# A minibinder against a MarR family regulator

The target is a winged helix-turn-helix transcriptional regulator of the MarR family, from Streptomycetaceae. Its binding site is largely helical, with aromatic and aliphatic side chains bordered by polar and charged ones.

Target sequence: MARQSKAPGEPSPSEAGPVWLRQSIAPKLRLVAKESRTFFEEELSQSGATFATWTTLATLKLEGPMIQRALAKFLSIEGPTLSRHLEAMERRGLVARNREGSDRRAATVALTPEGEQMCTAIEAVALKSQEQMLAGLSGDDIQLLGTLLDRILANVTSR

Starting minibinder, 87 residues: MSSFFDFFDNDDDDDDDEAEEEAEQLLRRMLKRLKKKKKKSSSSSSSSSSALLSSARLLYFAAPYFSMYFPSSGIFEEVAEFYLELQ

Structure prediction before any mutation:
Amino acid sequence: MARQSKAPGEPSPSEAGPVWLRQSIAPKLRLVAKESRTFFEEELSQSGATFATWTTLATLKLEGPMIQRALAKFLSIEGPTLSRHLEAMERRGLVARNREGSDRRAATVALTPEGEQMCTAIEAVALKSQEQMLAGLSGDDIQLLGTLLDRILANVTSR
Amino acid sequence: MSSFFDFFDNDDDDDDDEAEEEAEQLLRRMLKRLKKKKKKSSSSSSSSSSALLSSARLLYFAAPYFSMYFPSSGIFEEVAEFYLELQ
């Protein structure tokens, strides 16, 4: 669609405002934050990854097999909450619990090969999503954007 | 820390702030553990370095993706510094 930018008149006093009104900075910041959140959530949802799933996988990858009680402590959640979460992850084949007695909180939780594959998939989705968000920006653009956002943040947090 | 593991929806903005703080604290615990493992592995290193690098990669590439709500960018800079030192 062609613009009518080739007929530039001097703006009237009522149409000429501070430059930030014409650039719509504050609305753009809100919209970018909102749409980026939606974009990442949709990408992760398609891979079956939630924050709870990812942090559990990442903890097991970091620490290796863990007793369920220790995993709950590391994640700072209640035992019953973790137990329900792990049941869901087991149904998806992402973790396995090895019980040596009747107390499931003493069971050892470990990643399965499918759980390892899920870690790799999450990394790939995150990388692709970041590349898509930054598409068309040069390295210099990204550095400048970061600096400008840091300055705006400082201005609004008493700097 | 039930905000990410609960099955009930909450629309309250205060819940979002609590979730952000809880997620940041968890990420800081993970980073602390990675740093501790790096110190232990630096003396003996090749296969331990590969497992450490794999865990660091997962944190480096995924954490900013989950963390659009974090009010502080300091954790991601610390994670990035750690990961790039492993390179």

Initially, binder helix 1 meets target Phe51, Ala52 and Ile77, and helix 2 covers target Thr55, Leu62 and Phe74. Helix 3 runs from target Lys61 and Glu123 past Trp54 to Phe40.

All structures and binding effects here are computed predictions, not experimental findings. Each design is compared with its parent, the best design so far.

## Phe5Gln, Met30Ala and Lys37Asn

Modelled with the target, this variant appears a far weaker binder. No reliable pose emerges. In the parent, Phe5 contacts target Ala52, Ile77 and His85, Met30 lies among target Thr55, Ala58, Leu62 and Phe74, and Lys37 touches target Leu62. The changes probably remove too much nonpolar packing.

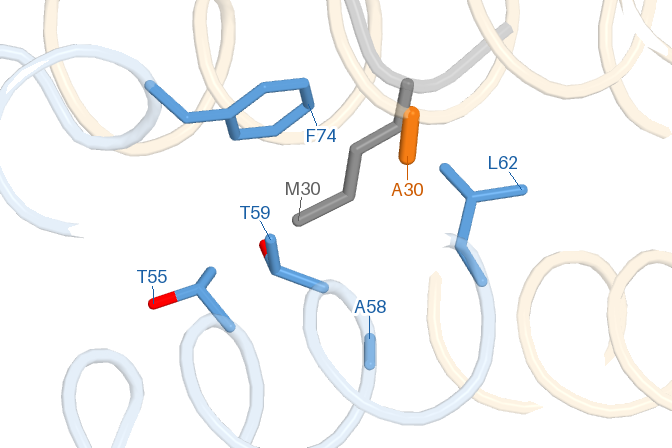
Met30Ala overlaid on the parent's pose near target Thr55, Leu62 and Phe74, with the old side chain gray, the new orange and target residues blue. The close-ups each come from a single predicted structure, whose polar contacts are dashed; some don't hold up in repeat predictions, and the text doesn't count them.

## Arg57Ile, Ala63Gly and Tyr65Leu

Carrying these changes, the binder forms a weaker predicted interaction than the parent. Ile57 trades a salt bridge to target Glu123 for nonpolar contact, Gly63 loses target Trp54, and Leu65 meets target Leu44 instead of Phe40, Ala126 and Ser129. Glycine may also loosen helix 3.

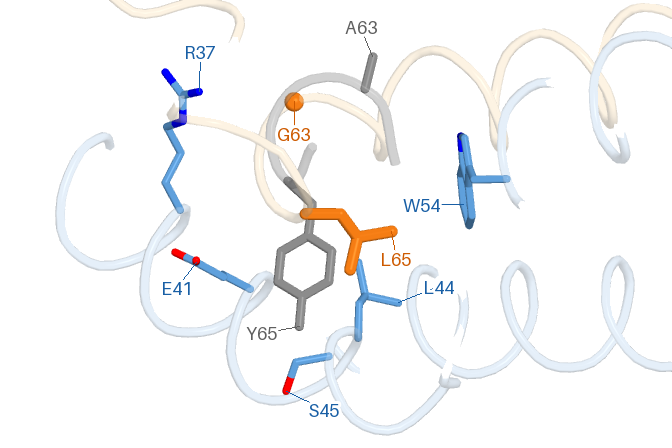
Tyr65Leu and Ala63Gly near target Arg37, Leu44 and Trp54, with the parent overlaid on the new pose.

## Met30Ile and Ser55Tyr

Following these changes, predicted binding is reduced. Ile30 makes no lasting contact, while Tyr55 takes over much of methionine's patch, at target Ala58, Leu62 and Phe74. Serine's hydrogen bond to the target Lys61 backbone disappears, as does the packing of binder Leu26, so the replacement seems incomplete.

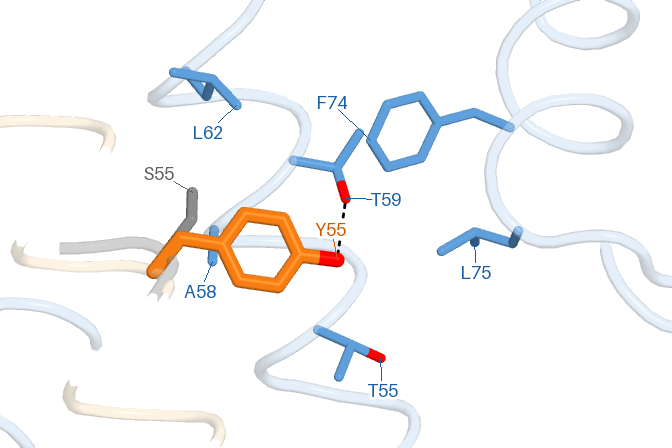
Ser55Tyr near target Thr59, Leu62 and Phe74, with the parent overlaid on the new pose.

## Leu27Trp and Met30Asn

This design is predicted to underperform the parent by a wide margin. It cannot be placed reliably. Tryptophan may crowd target Trp54, where Leu27 rests in the parent, and asparagine is short and polar for methionine's mostly nonpolar patch.

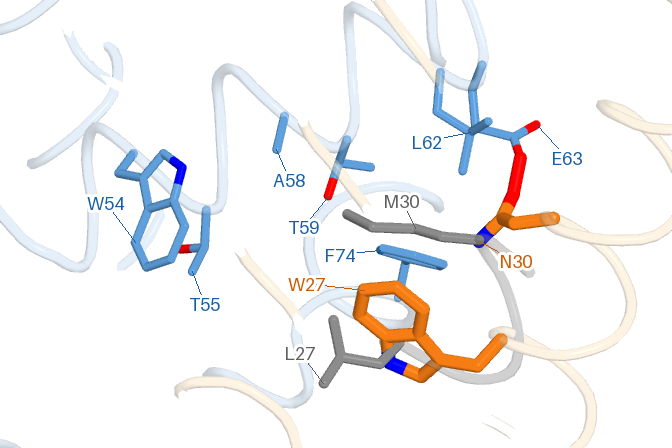
Met30Asn and Leu27Trp near target Trp54, Ala58, Leu62 and Phe74.

## Lys37Phe and Ala63Phe

In the modelled complex, this variant seems a weaker binder. Phe37 only preserves lysine's contact with target Leu62, and Phe63 grazes target Trp54, against which alanine packs. The added bulk apparently buys little, and binder Ser54 loses its hydrogen bond to target Lys61.

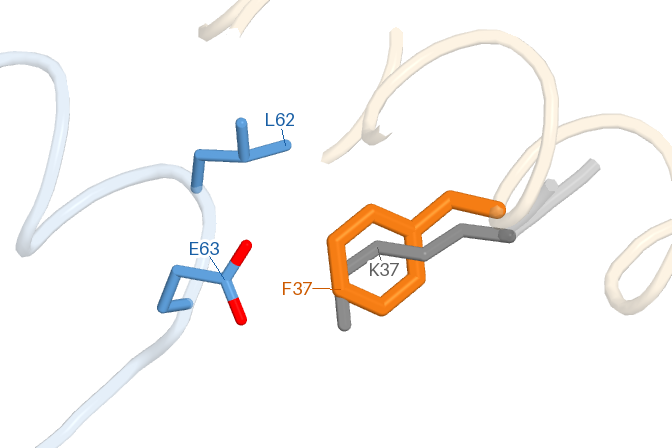
Lys37Phe beside target Leu62 and Glu63.

## Arg57Asn and Tyr69Phe

With this pair, the computed interaction is weaker than the parent's. Short, neutral Asn57 cannot keep the salt bridge to target Glu123. Phe69 still lies against target Arg37 but lacks the hydroxyl that bonds to target Glu41. Either loss could matter.

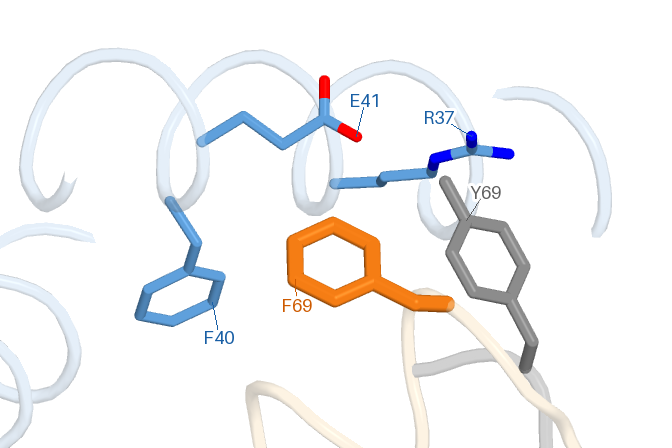
Tyr69Phe beside target Arg37, Phe40 and Glu41.

## Phe5Thr, Leu26Ala and Arg29Ile

After these changes, predicted binding falls sharply. No dependable complex results. Threonine shrinks helix 1's nonpolar surface, and alanine shortens a side chain resting on target Thr55, Phe74 and Leu75. Isoleucine cannot reproduce arginine's hydrogen bonds to target Ser76 and the Phe74 backbone.

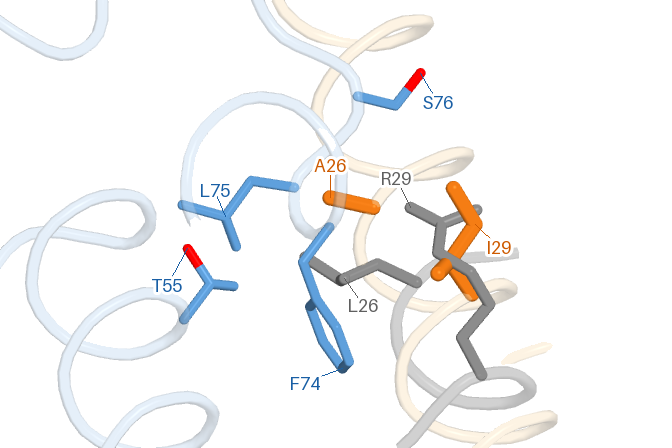
Arg29Ile and Leu26Ala near target Thr55, Phe74, Leu75 and Ser76.

## Phe4Trp, Asp14Glu and Leu58Gln

The binder with these changes is predicted to outbind the parent. Trp4 keeps target Phe51, adds Ile77 and hydrogen-bonds to the target backbone at Leu75 and Ser76. Gln58 exchanges leucine's packing against target Trp54 for a hydrogen bond, and also bonds to the target Cys119 backbone. Glu14, in a loop, has no steady partner.

Trp4 and Gln58 plausibly satisfy polar groups beside nonpolar surfaces, though neither is tested alone. Meanwhile, binder Tyr69 moves from target Arg37 and Glu41 to Phe51. This design becomes the parent.

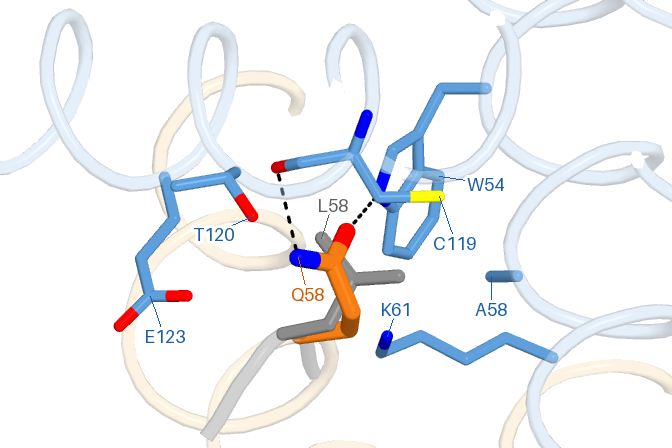
Leu58Gln among target Trp54, Lys61, Cys119 and Glu123.

## Arg57Ser, Gln58Leu and Met68Leu

Modelled in complex, this variant appears to bind more weakly. Ser57 reduces the salt bridge with target Glu123 to a hydrogen bond. Leu58 restores nonpolar packing but surrenders glutamine's bonds, and Leu68 adds contact with target Phe40. The extra packing apparently fails to repay the polar losses.

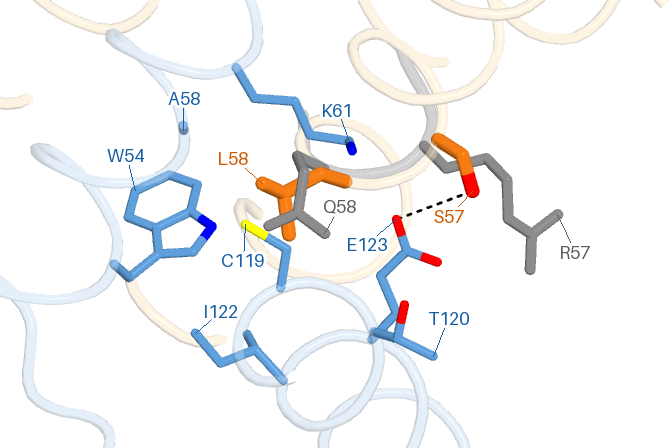
Gln58Leu and Arg57Ser near target Trp54, Cys119 and Glu123.

## Arg29Ile, Phe61Leu and Ala62Glu

Carrying this set, the binder has a far weaker predicted interaction. Its placement is uncertain. In the parent, Ala62 sits against target Trp54, where glutamate would probably bury a charge. The changes also remove Arg29's hydrogen-bonding group and the ring that covers target Glu123 and Leu127.

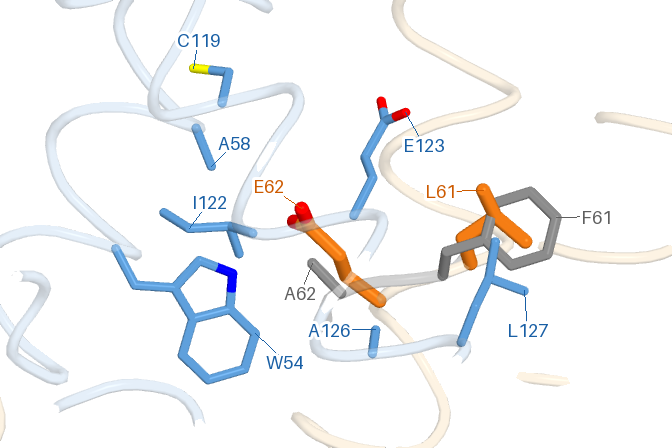
Ala62Glu and Phe61Leu near target Trp54, Glu123 and Leu127.

## Phe5Trp, Ser54Tyr and Phe61Leu

Following these changes, computed binding is greatly reduced. Trp5 reaches target Leu75 and Leu82, Tyr54 bonds to target Thr120 instead of Lys61, and Leu61 keeps phenylalanine's partners. However, binder Ser55 loses target Lys61 and Leu62, and Gln58 loses its bond to target Trp54. Tyrosine may disturb these neighbours, but the contacts do not fully explain so large a drop.

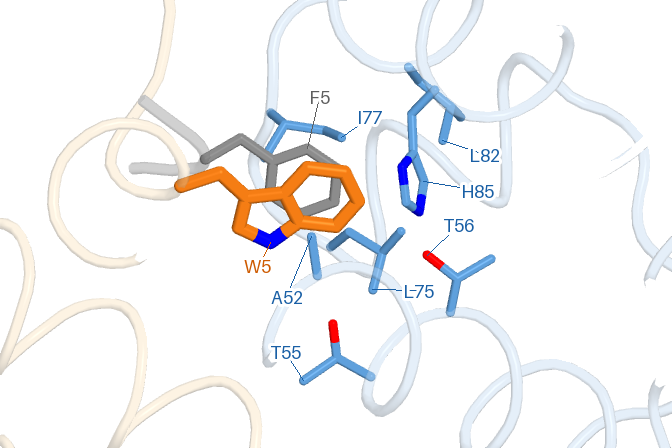
Phe5Trp among target Ala52, Ile77, Leu82 and His85.

## Lys37Arg and Ala51Arg

This design is expected to bind less well than the parent. Arg37 gains a salt bridge to target Glu63 and bonds to the backbone of target Leu62, against which lysine packs. Arg51 only brushes the target, and binder Tyr69 loses target Phe51. The contacts offer no clear cause.

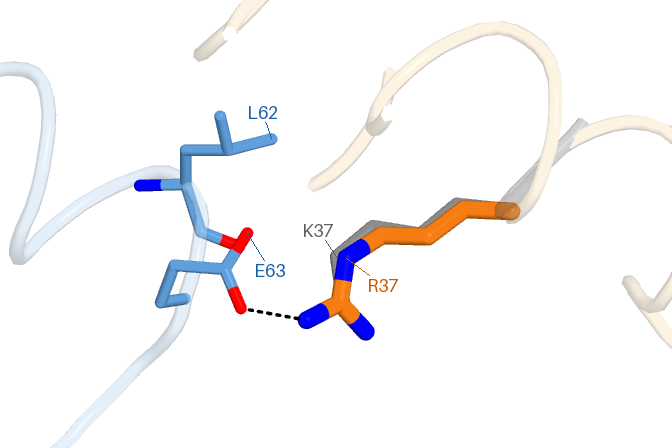
Lys37Arg beside target Leu62 and Glu63.

## Leu26Pro and Tyr69Met

As modelled, this variant is a far weaker binder. Pro26 loses leucine's contacts with target Thr55, Phe74 and Leu75, and the pose shifts, with Met69 meeting target Phe40, Glu41 and Phe51. Proline lacks a backbone amide hydrogen and probably distorts helix 2.

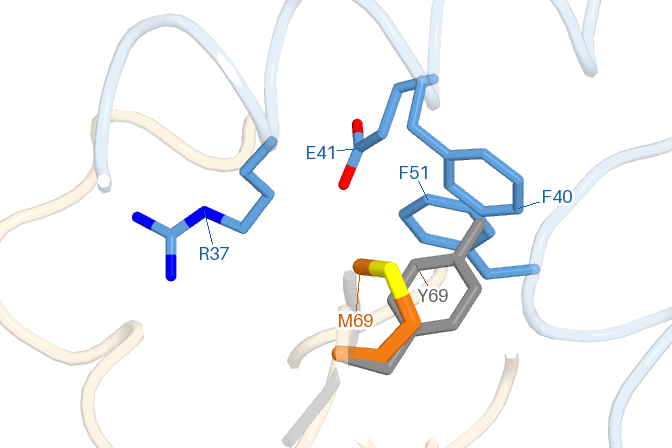
Tyr69Met near target Phe40, Glu41 and Phe51, with the parent overlaid on the new pose.

## Asp11Asn, Gln58Ile and Met68Leu

With these changes, the predicted interaction is weaker than the parent's. Ile58 packs against target Trp54 and Cys119 without glutamine's hydrogen bonds to them. Asn11, in a loop, skims target Glu41, and Leu68 again adds target Phe40. Glutamine seems preferable at 58, although both designs that replace it also carry Met68Leu.

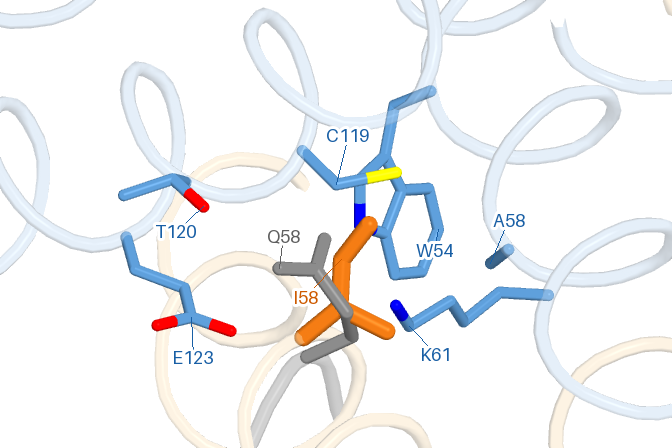
Gln58Ile among target Trp54, Ala58, Cys119 and Glu123.

## Trp4Asp, Met30His and Leu34Met

After this set, predicted binding drops steeply. No convincing pose is found. Aspartate removes the ring lying against target Phe51 and Ile77, while histidine brings a rigid, polar ring to methionine's patch. Leu34Met, beside target Leu62, is chemically milder, but its share is unknown.

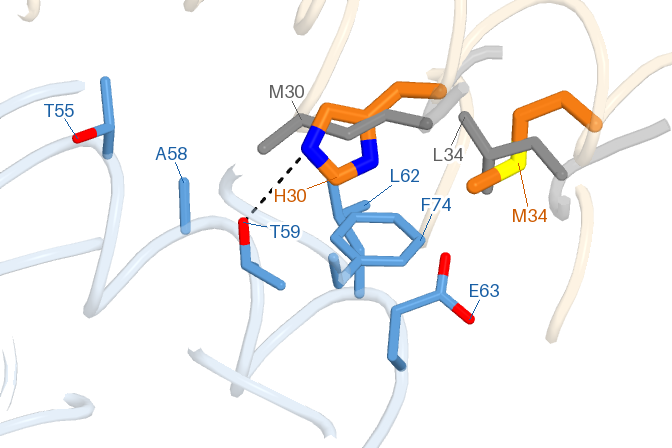
Met30His and Leu34Met near target Ala58, Leu62 and Phe74.

## Met30Arg, Arg33Glu and Phe66Tyr

This binder is predicted to fall far short of the parent. It has no trustworthy pose. Arg30 would put charge against target Leu62 and Phe74, and Glu33 could repel target Glu63, arginine's salt-bridge partner. Tyr66 adds a hydroxyl to a ring that, in the parent, sits among target Leu44, Phe51 and Trp54.

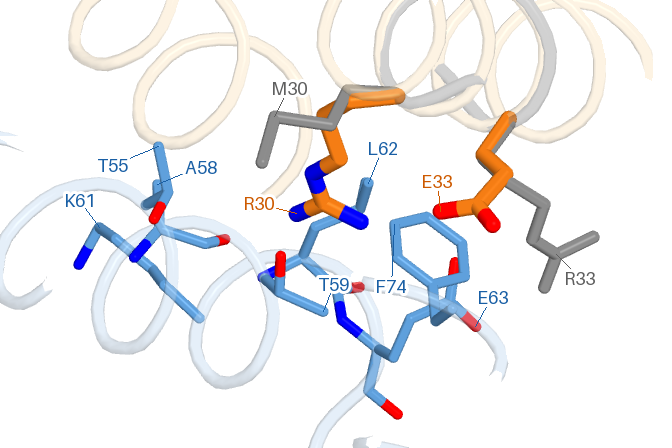
Met30Arg and Arg33Glu overlaid on the parent's pose near target Leu62, Glu63 and Phe74.

## Asp9Glu and Pro64Phe

Modelled with the target, this variant appears a stronger binder. Neither old residue makes steady contact. The longer Glu9, in helix 1, hydrogen-bonds to target Thr50 and touches Ala52, while Phe64 reaches target Phe40 and Gln130. Removing proline may also steady helix 3, where Phe61 gains target Trp54 and Ala126, although helix 2 loses some packing. The contributions cannot be separated, and both changes are kept.

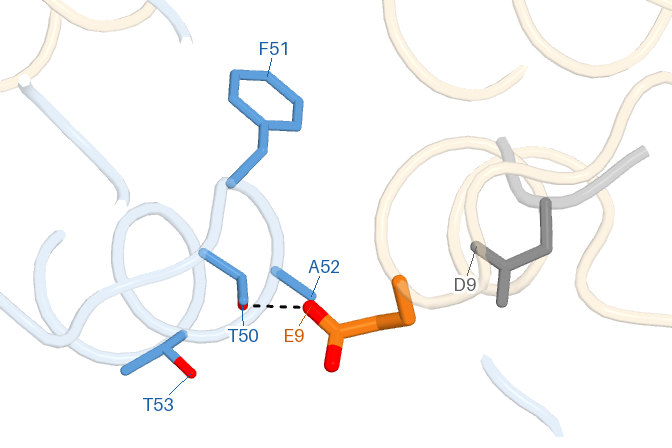
Asp9Glu near target Thr50, Phe51 and Ala52, with the parent overlaid on the new pose.

## Phe4Trp, Asp9Glu, Asp14Glu, Leu58Gln and Pro64Phe together

The best design carries these five changes. It is predicted to bind far better than the start, with a confidently modelled interface.

Final sequence: MSSWFDFFENDDDEDDDEAEEEAEQLLRRMLKRLKKKKKKSSSSSSSSSSALLSSARQLYFAAFYFSMYFPSSGIFEEVAEFYLELQ

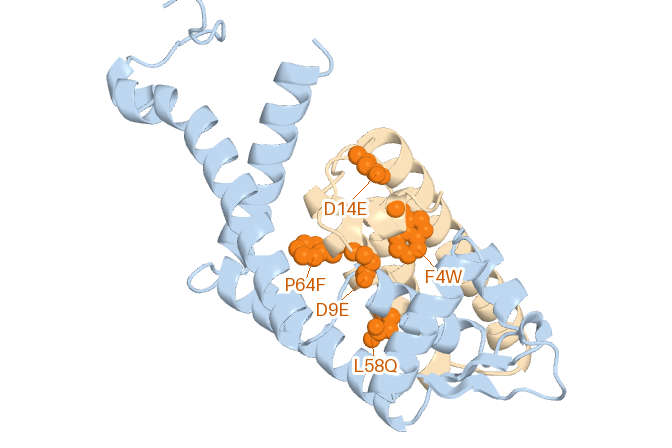
The final complex, with the target pale blue, the binder pale orange and side chains that differ from the start as orange spheres.

## What the target wants from a binder

The predictions favor nonpolar packing edged with well-placed polar groups. Because changes come in sets, each positional preference is an inference.

On binder helix 1, they favor Trp4 and Phe5 around target Ala52 and Ile77, and Glu9 reaching target Thr50. On helix 2, nonpolar Leu26 and flexible Met30 cover the patch around target Phe74, flanked by Arg29 bonding to target Ser76 and Arg33 pairing with target Glu63.

On helix 3, they favor small residues at 54, 55 and 62, alanine at 63, Arg57 opposite target Glu123, and a glutamine amide at 58 between target Trp54 and Cys119. Aromatic residues at 61, 64, 65 and 66 cover the surface around target Phe40, Phe51, Trp54 and Leu127, while Tyr69 offers a hydroxyl to target Glu41.

The predictions discourage shrinking or charging the nonpolar core, losing the Arg57 salt bridge, and placing proline or glycine in the contact helices. Added bulk is no sure gain, especially where it displaces existing hydrogen bonds.